The starting design is a nanobody (VHH) modelled against a glyoxalase from Pseudonocardia, where it sits on a surface made mostly of beta strands.

Target sequence: MSGIRRVAGAILAVADQDRMLDFFGRLGFETVTDAEMWPGARWVEVRPPGAETSVVLSAAKDFGRDPDQGYPMTFATDDVAAFAAEARAAGVEVSEPTTEGWGTFVNVTDPEGRQLLVAERT

Starting nanobody: EVQLVESGGRLVRTGGSLRLSCAASGSTSGVTIAGWFRQAPGKEREVVALISLIPGFIWHADFVKGRFTISRDNAKNTVYLQMNSLKPEDTAVYYCAAHDQKLKKRYWGQGTQVTVSS

Predicted structure:
């Protein structure tokens, strides 16, 4: 008998899988899977290179629901200032860095208007 | 190239259980998602269950929800379909499939017959 070892992934319900796939590509994520697994429906899964946890980009319309209004997780990078500069150069909307007692972070706006938090790890 | 071999299909009674196996061999490093499909006589092939191999997301079609469970054994490079509470309408040839994202190619097994008697 084995306990839970890992968080395998998170599901994000999106309006436009193509636009969101492109967005995560601009943030350096790799495409794990992009395949039509049944007529008119795609399995779209992205992940930072080398990571164990994936984000599945689920088309909200295929399940009769609205897209998610926010992210159920946060992201981390080694150097938030460098990340922000690279993301802006790739056309992504990124806030100025904010430093608080727990750390330094930026907010990234995705193409559907959600904010995702990217924090500097230490 | 990936080769898929299904096994375990047979005749069972209504309400019975059966486990299908799909063993993969060959060059599987690009395979990112696998699953089970079925085709009943006179019907189109339909997806039954899928499993993303990294990190292990699982999906089941509504018509089998609560009755069928897909799983995998990483050490044996094998995907399973546990079928419980079988009904005559589950009678079909069941096919294993694997998607190789690097090659953008889907591989199929030859199929295994499941027959559910009244």
């Amino acid at each position: 008998m084995s306990g839970i070892r890992r968080v395998a992934g998170a599901i994000l319900a999106v309006a436009d899988q193509d636009r969101m796939l492109d967005f995560f590509g601009r943030l350096g994520f790799e495409t794990v899977t992009d395949a039509e697994m049944w007529p008119g429906a795609r399995w779209v899964e992205v992940r930072p290179p080398g990571a164990e946890t994936s984000v599945v980009l689920s088309a909200a319309k295929d399940f009769g629901r609205d897209p998610d209004q926010g992210y159920p997780m946060t992201f981390a990078t080694d150097d938030v200032a460098a990340f922000a500069a690279e993301a802006r150069a790739a056309g992504v909307e990124v806030s100025e860095p904010t430093t608080e007692g727990w750390g330094t972070f930026v907010n990234v706006t995705d193409p559907e208007g959600r904010q995702l938090l990217v924090a500097e790890r230490t | 190239e990936v080769q898929l071999v299904e096994s375990g299909g047979r005749l069972v009674r209504t309400g019975g259980s059966l486990r299908l196996s799909c063993a993969a061999s060959g060059s599987t490093s690009g395979v990112t998602i696998a699953g089970w499909f079925r085709q009943a006589p006179g019907k189109e092939r339909e997806v039954v269950a899928l499993i993303s191999l990294i990190p292990g997301f699982i999906w089941h079609a509504d018509f089998v929800k609560g009755r069928f469970t897909i799983s995998r054994d990483n050490a044996k490079n094998t995907v399973y379909l546990q079928m419980n509470s079988l009904k005559p309408e589950d009678t079909a040839v069941y096919y294993c499939a694997a998607h190789d994202q690097k090659l953008k190619k889907r591989y199929w097994g030859q199929g295994t017959q499941v027959t559910v008697s009244s």

Every structure and binding outcome described here is computed, and none is measured. Numbering is sequential along each chain and follows no antibody scheme.

CDR2 covers much of the site. Its L50, F57 and W59 lie on a hydrophobic patch that includes target I11, M37, W38, W43 and V56, while its S52 hydrogen-bonds to target E45. CDR1 and CDR3 meet the target along the stretch from T33 to M37. Each round changes the parent sequence, meaning the best design so far, and is compared with it.

## Round 1: S52R

Binder S52, in CDR2, rests against target W43 and hydrogen-bonds to E45. With arginine in its place, the modelled interaction gets weaker. No reliable pose emerges. Arginine could in principle pair with glutamate, but it may be too long for this space.

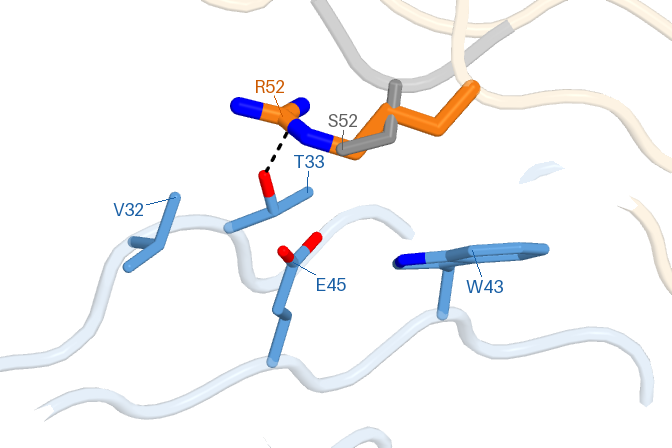
S52R near target W43 and E45, with the old side chain in gray, the new one in orange and target residues in blue. Each close-up shows one of several predicted models, with close polar atoms joined by dashes; some don't hold up in repeat predictions, and the text doesn't count them.

## Round 2: P55K

Lysine replaces CDR2's P55, which touches target A8 and S54. The modelled interaction weakens, and the binder's placement is uncertain. A long, charged side chain may be hard to accommodate so close to the target.

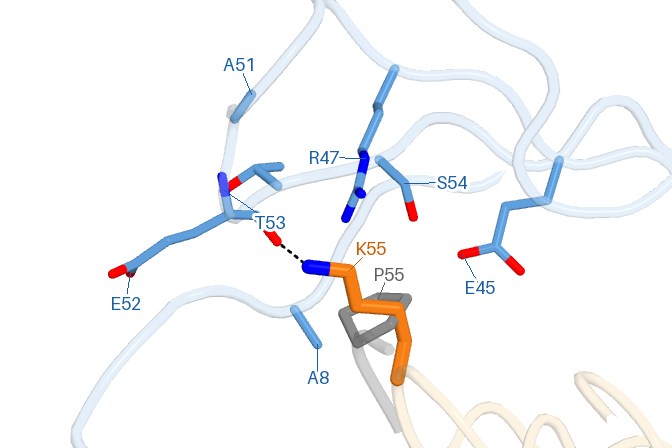
P55K with target A8, E45, R47 and S54.

## Round 3: L50W and S52Y

Two CDR2 residues become aromatic: L50, which lies against target M37 and W38, and S52, which meets target W43 and E45. The result is a weaker modelled interaction with no dependable pose. Crowding is plausible, but neither change can be singled out.

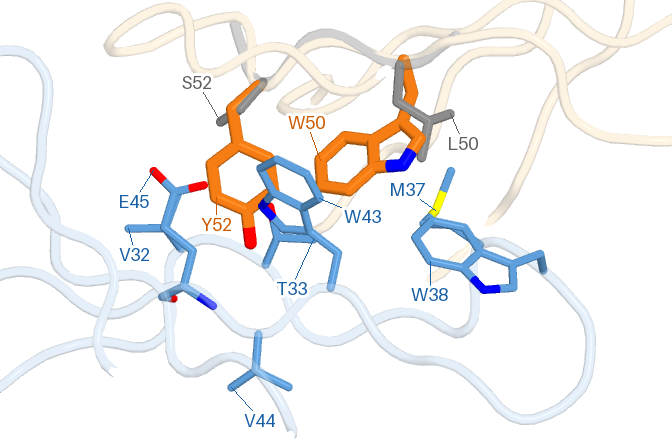
L50W and S52Y laid onto the parent's pose, near target M37, W38, W43 and E45.

## Round 4: T32A and L50Y

In CDR1, T32 hydrogen-bonds to target T33, while binder L50 contacts target M37 and W38. Changing them to alanine and tyrosine weakens the modelled interaction. The new contacts are unresolved, and the cost could come from the missing threonine hydroxyl, the added ring, or both.

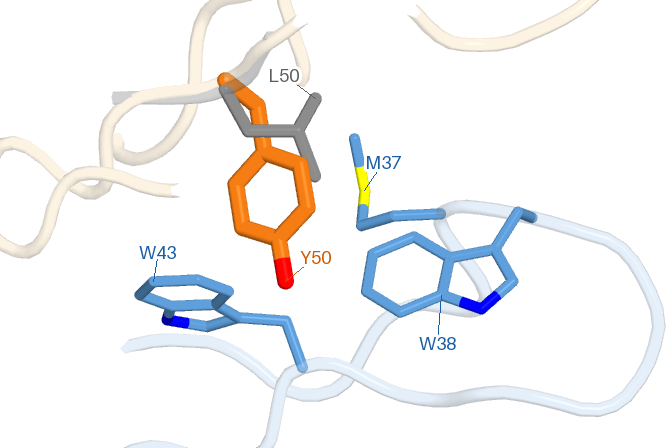
L50Y overlaid on the parent's pose, beside target M37, W38 and W43.

## Round 5: S52I and H99M

Isoleucine replaces binder S52, the partner of target W43 and E45, and methionine replaces CDR3's H99, which touches target A35. Again the modelled interaction gets weaker, and the binder cannot be placed with confidence. Isoleucine cannot keep serine's side-chain hydrogen bond, though the methionine may also contribute.

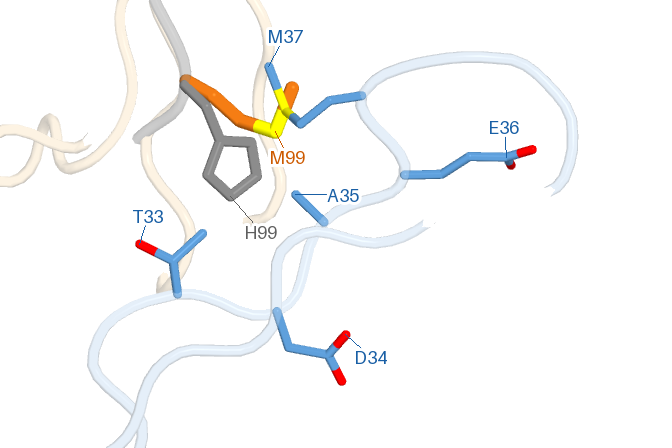
H99M laid onto the parent's pose, along target T33 to M37.

## Round 6: P55L

Binder P55, next to target A8 and S54, becomes leucine. The modelled interaction is weaker than for the parent sequence, and the pose is unsettled. Since leucine is neutral, size may be a better explanation than charge for both this result and lysine's.

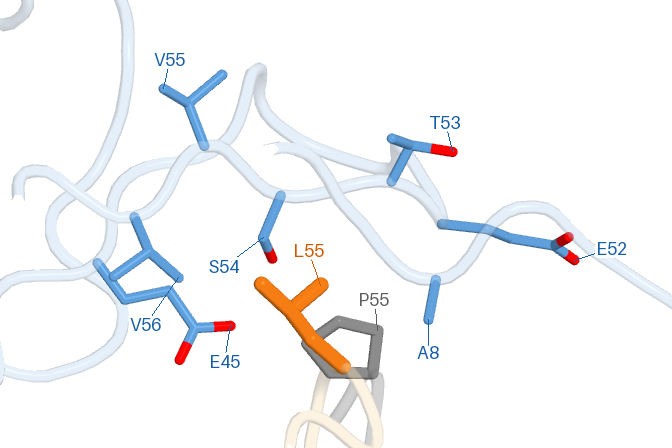
P55L overlaid on the parent's pose, near target A8, E45 and S54.

## Round 7: T32Q

Glutamine takes the place of binder T32, the hydrogen-bond partner of target T33. This weakens the modelled interaction and leaves no trustworthy contacts to inspect. Glutamine can form hydrogen bonds too, but its longer reach may miss the geometry that threonine provides.

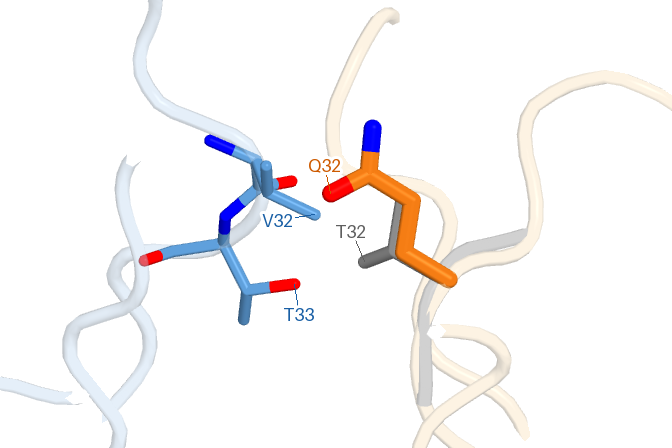
T32Q laid onto the parent's pose, beside target V32 and T33.

## Round 8: I33Y

CDR1's I33 nestles against target M37 and W43. When it becomes tyrosine, the modelled interaction gets weaker. With no clear pose, we can only infer that a large ring with a polar tip fits poorly where a compact aliphatic group sat.

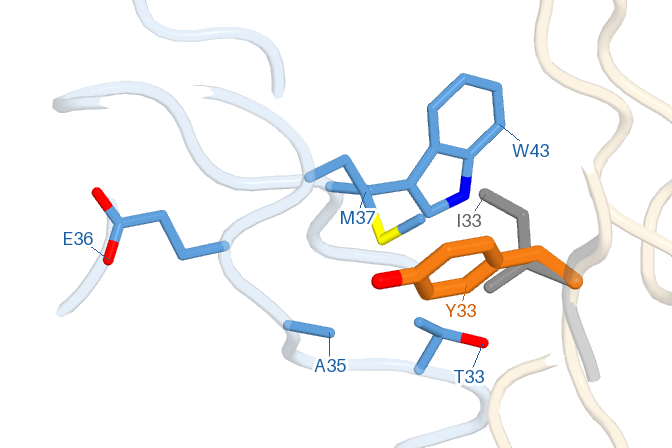
I33Y overlaid on the parent's pose, among target T33, M37 and W43.

## Round 9: Q101N

Q101 in CDR3 touches target T33 and hydrogen-bonds to the backbone of D34. Asparagine keeps the amide on a side chain one carbon shorter. The modelled interaction loses strength. The pose is uncertain, but the amide may now fall short of the target backbone.

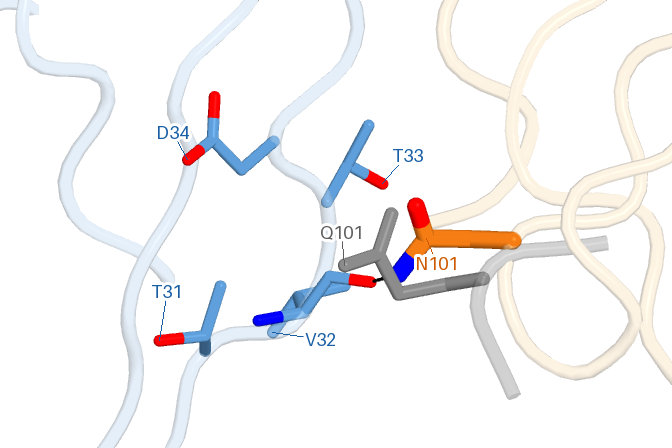
Q101N beside target T31, V32, T33 and D34.

## Round 10: P55H

Histidine replaces binder P55 at its contact with target A8 and S54. A weaker modelled interaction follows, without a convincing placement. Like lysine and leucine, the imidazole ring may need more room than this position offers.

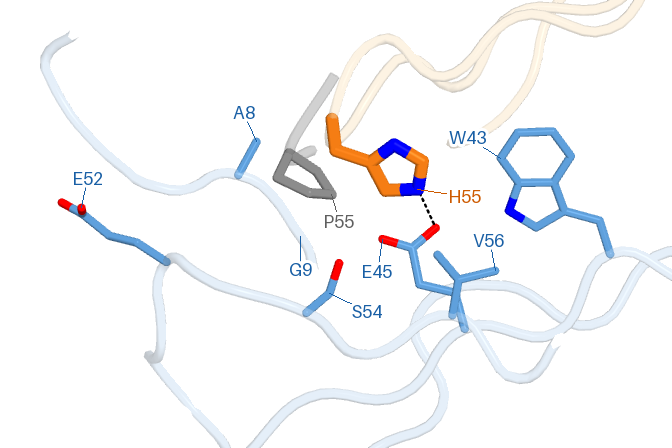
P55H with target A8, G9, E45 and S54.

## Round 11: P55S

Serine replaces binder P55, the neighbour of target A8 and S54. The modelled interaction gets much stronger, and this variant becomes the parent sequence.

S55 hydrogen-bonds to target E45 through both its backbone and its side chain. Proline has neither a backbone NH nor a hydroxyl, so serine supplies donors for the carboxylate without adding bulk. Contacts also appear elsewhere: binder I33 with target T33, binder I54 with target V32, and binder H99 with target M37. This suggests that the whole nanobody seats more closely.

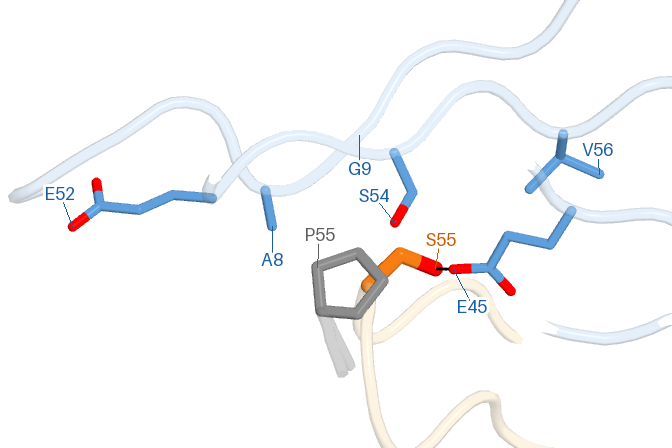
P55S with target A8, G9, E45 and S54.

## Round 12: I33A and I51T

Binder I33, now against target T33, M37 and W43, becomes alanine, and CDR2's I51, which only grazes target W43, becomes threonine. Together they make the modelled interaction much weaker.

A33 holds no consistent contact with the target, while T51 remains marginal. Lost hydrophobic packing at binder position 33 is a plausible cause, but the changes are not separated, and threonine could also disturb the support of CDR2.

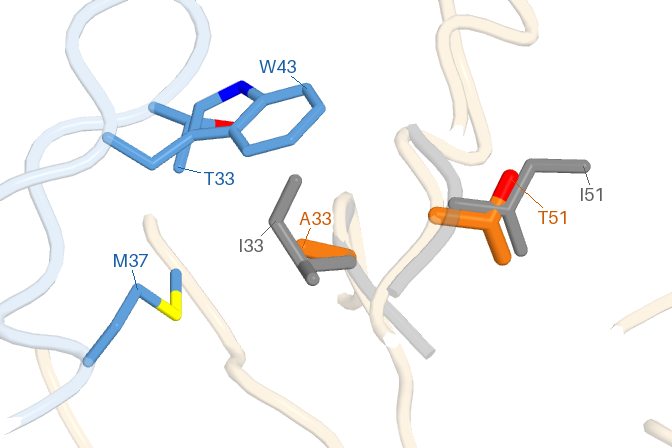
I33A and I51T with target T33, M37 and W43.

## Round 13: S55I

Binder S55, hydrogen-bonded to target E45, changes to isoleucine. The modelled interaction weakens sharply. I55 presses against target A8, G9 and E45, but the hydrogen bonds are gone. Nonpolar contact seems a poor substitute for satisfying a carboxylate.

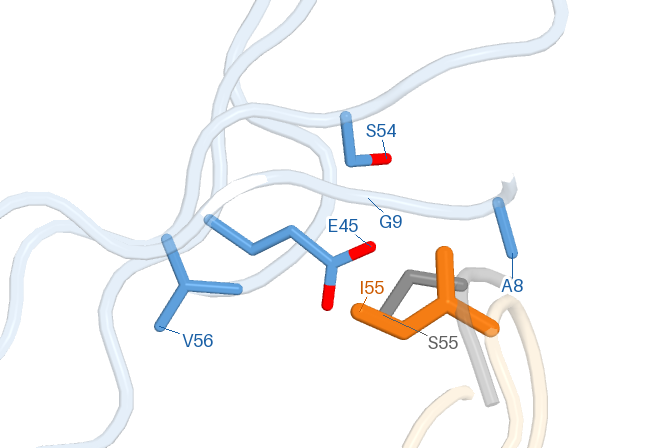
S55I beside target A8, G9 and E45.

## Round 14: I33L

Leucine replaces its isomer, binder I33, against target T33, M37 and W43. The modelled interaction is essentially unchanged, and the parent sequence keeps isoleucine. L33 touches the same residues, and binder Q101 gains a contact with target V32. Aliphatic character and size appear to matter more here than the position of the branch.

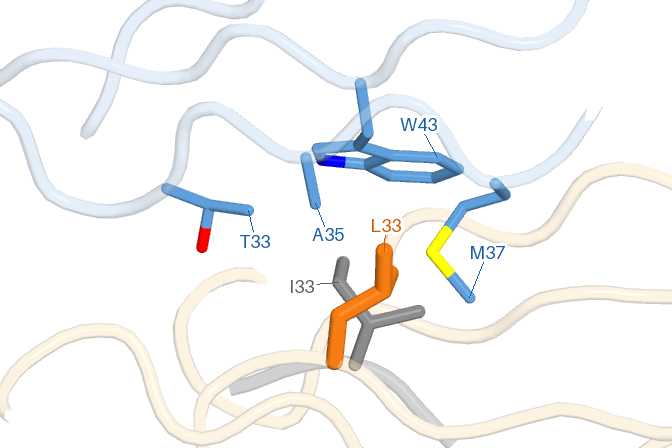
I33L among target T33, A35, M37 and W43.

## Round 15: F57I and R106K

CDR2's F57, lying on target I11, W43 and V56, becomes isoleucine. CDR3's R106, which leans on target M37 and hydrogen-bonds to the backbone of E36 and M37, becomes lysine. The modelled interaction gets stronger, and both changes enter the parent sequence.

I57 keeps the ring's partners and adds target G9. K106 keeps the backbone hydrogen bonds, though in this model it loses the packing against target M37. A compact branched group may suit the strand surface, but either change could account for the gain.

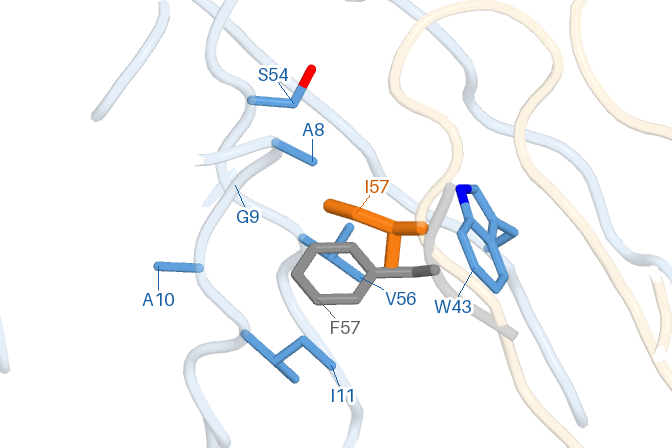
F57I over target G9, I11, W43 and V56.

## Round 16: I58S

I58 in CDR2, which makes only glancing contact with target W43, becomes serine. This strengthens the modelled interaction, and the change is carried forward. S58 is just as peripheral, so the contacts do not explain the gain.

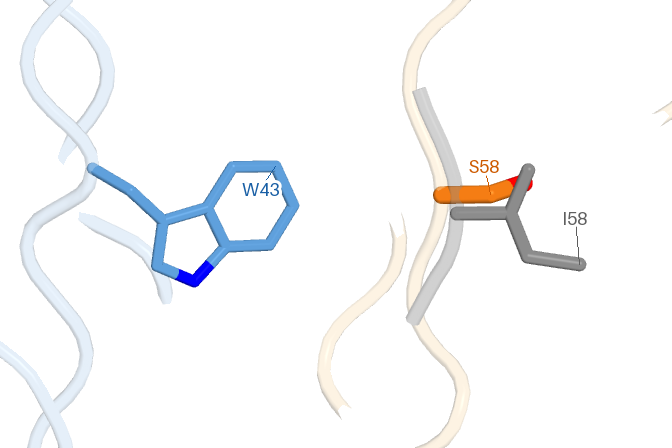
I58S near target W43.

## Round 17: S52A

Alanine removes the hydroxyl from binder S52, which touches target W43 and hydrogen-bonds to E45. The modelled interaction gets weaker, so serine stays.

A52 still meets target W43 but loses the bond to E45. Binder I54, I57 and W59 also lose their contacts with target V32, I11 and F63, respectively. Taken with the larger replacements, this suggests that the position needs both small size and a hydroxyl.

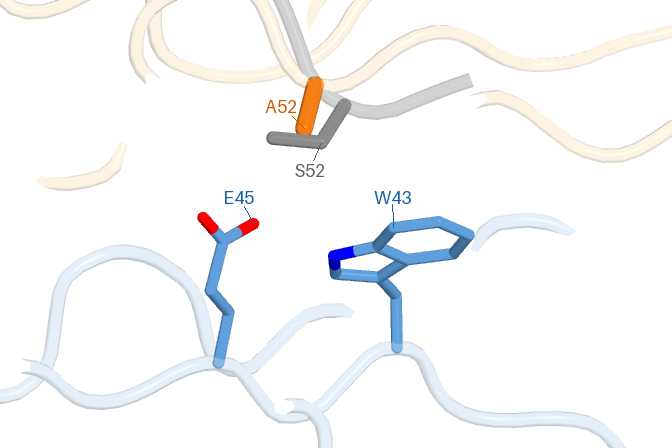
S52A with target W43 and E45.

## Round 18: H99Y

Binder H99, resting on target A35 and M37, becomes tyrosine. The modelled interaction holds about level, and the parent sequence retains histidine. Y99 has the same partners, so either flat ring seems able to cover this spot.

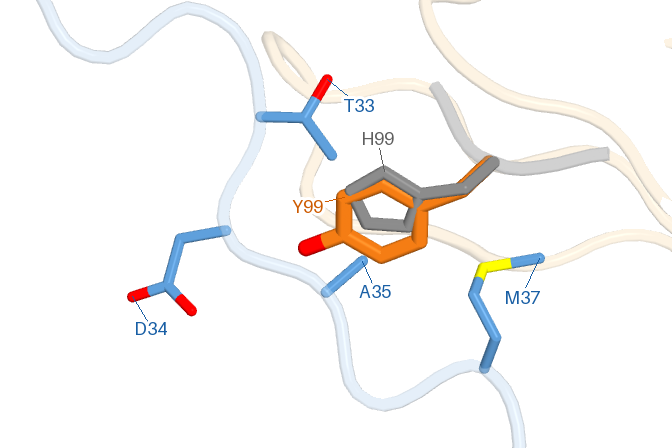
H99Y beside target T33, D34, A35 and M37.

## The final design and what the predictions favor

The best design of the series: EVQLVESGGRLVRTGGSLRLSCAASGSTSGVTIAGWFRQAPGKEREVVALISLISGISWHADFVKGRFTISRDNAKNTVYLQMNSLKPEDTAVYYCAAHDQKLKKKYWGQGTQVTVSS

It carries P55S, F57I, I58S and R106K. Its modelled interaction is much stronger than that of the starting design, and its interface is predicted with moderate confidence.

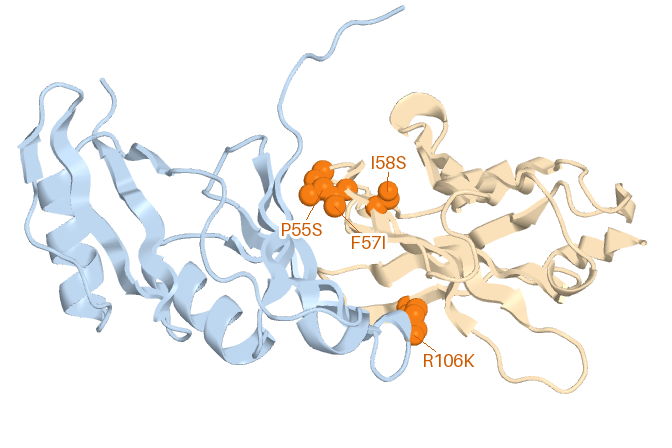
The whole final complex, with the target in pale blue, the binder in pale orange and the side chains that differ from the start as orange spheres.

The predictions favor small hydroxyl side chains facing target E45. Serines at binder positions 52 and 55 both hydrogen-bond to it, and serine at 55 gives the clearest gain from a single change.

Around this polar centre, they favor medium-sized aliphatic groups: isoleucine or leucine at binder 33 and leucine at 50 against target M37 and W43, and isoleucine at binder 57 over target G9, I11, W43 and V56. That last choice is tested only alongside R106K. In the final model, framework residues F37, R45 and W108 also surround target W38, and binder W59 meets target F63, although no round varies them.

Along target T33 to M37, the preference is for polar groups of suitable reach. Binder T32 hydrogen-bonds to target T33, while binder Q101 and K106 bond to the target backbone. Histidine or tyrosine serves at binder 99, and serine is preferred to isoleucine at 58 for reasons the contacts leave open.

The predictions argue against proline at binder 55, bulky residues at 52 or 55, loss of the hydroxyl at 52, tyrosine at 33, a longer side chain at 32 and a shorter one at 101. Aromatic rings at 50 and alanine at 33 also call for caution, though that evidence comes only from paired changes.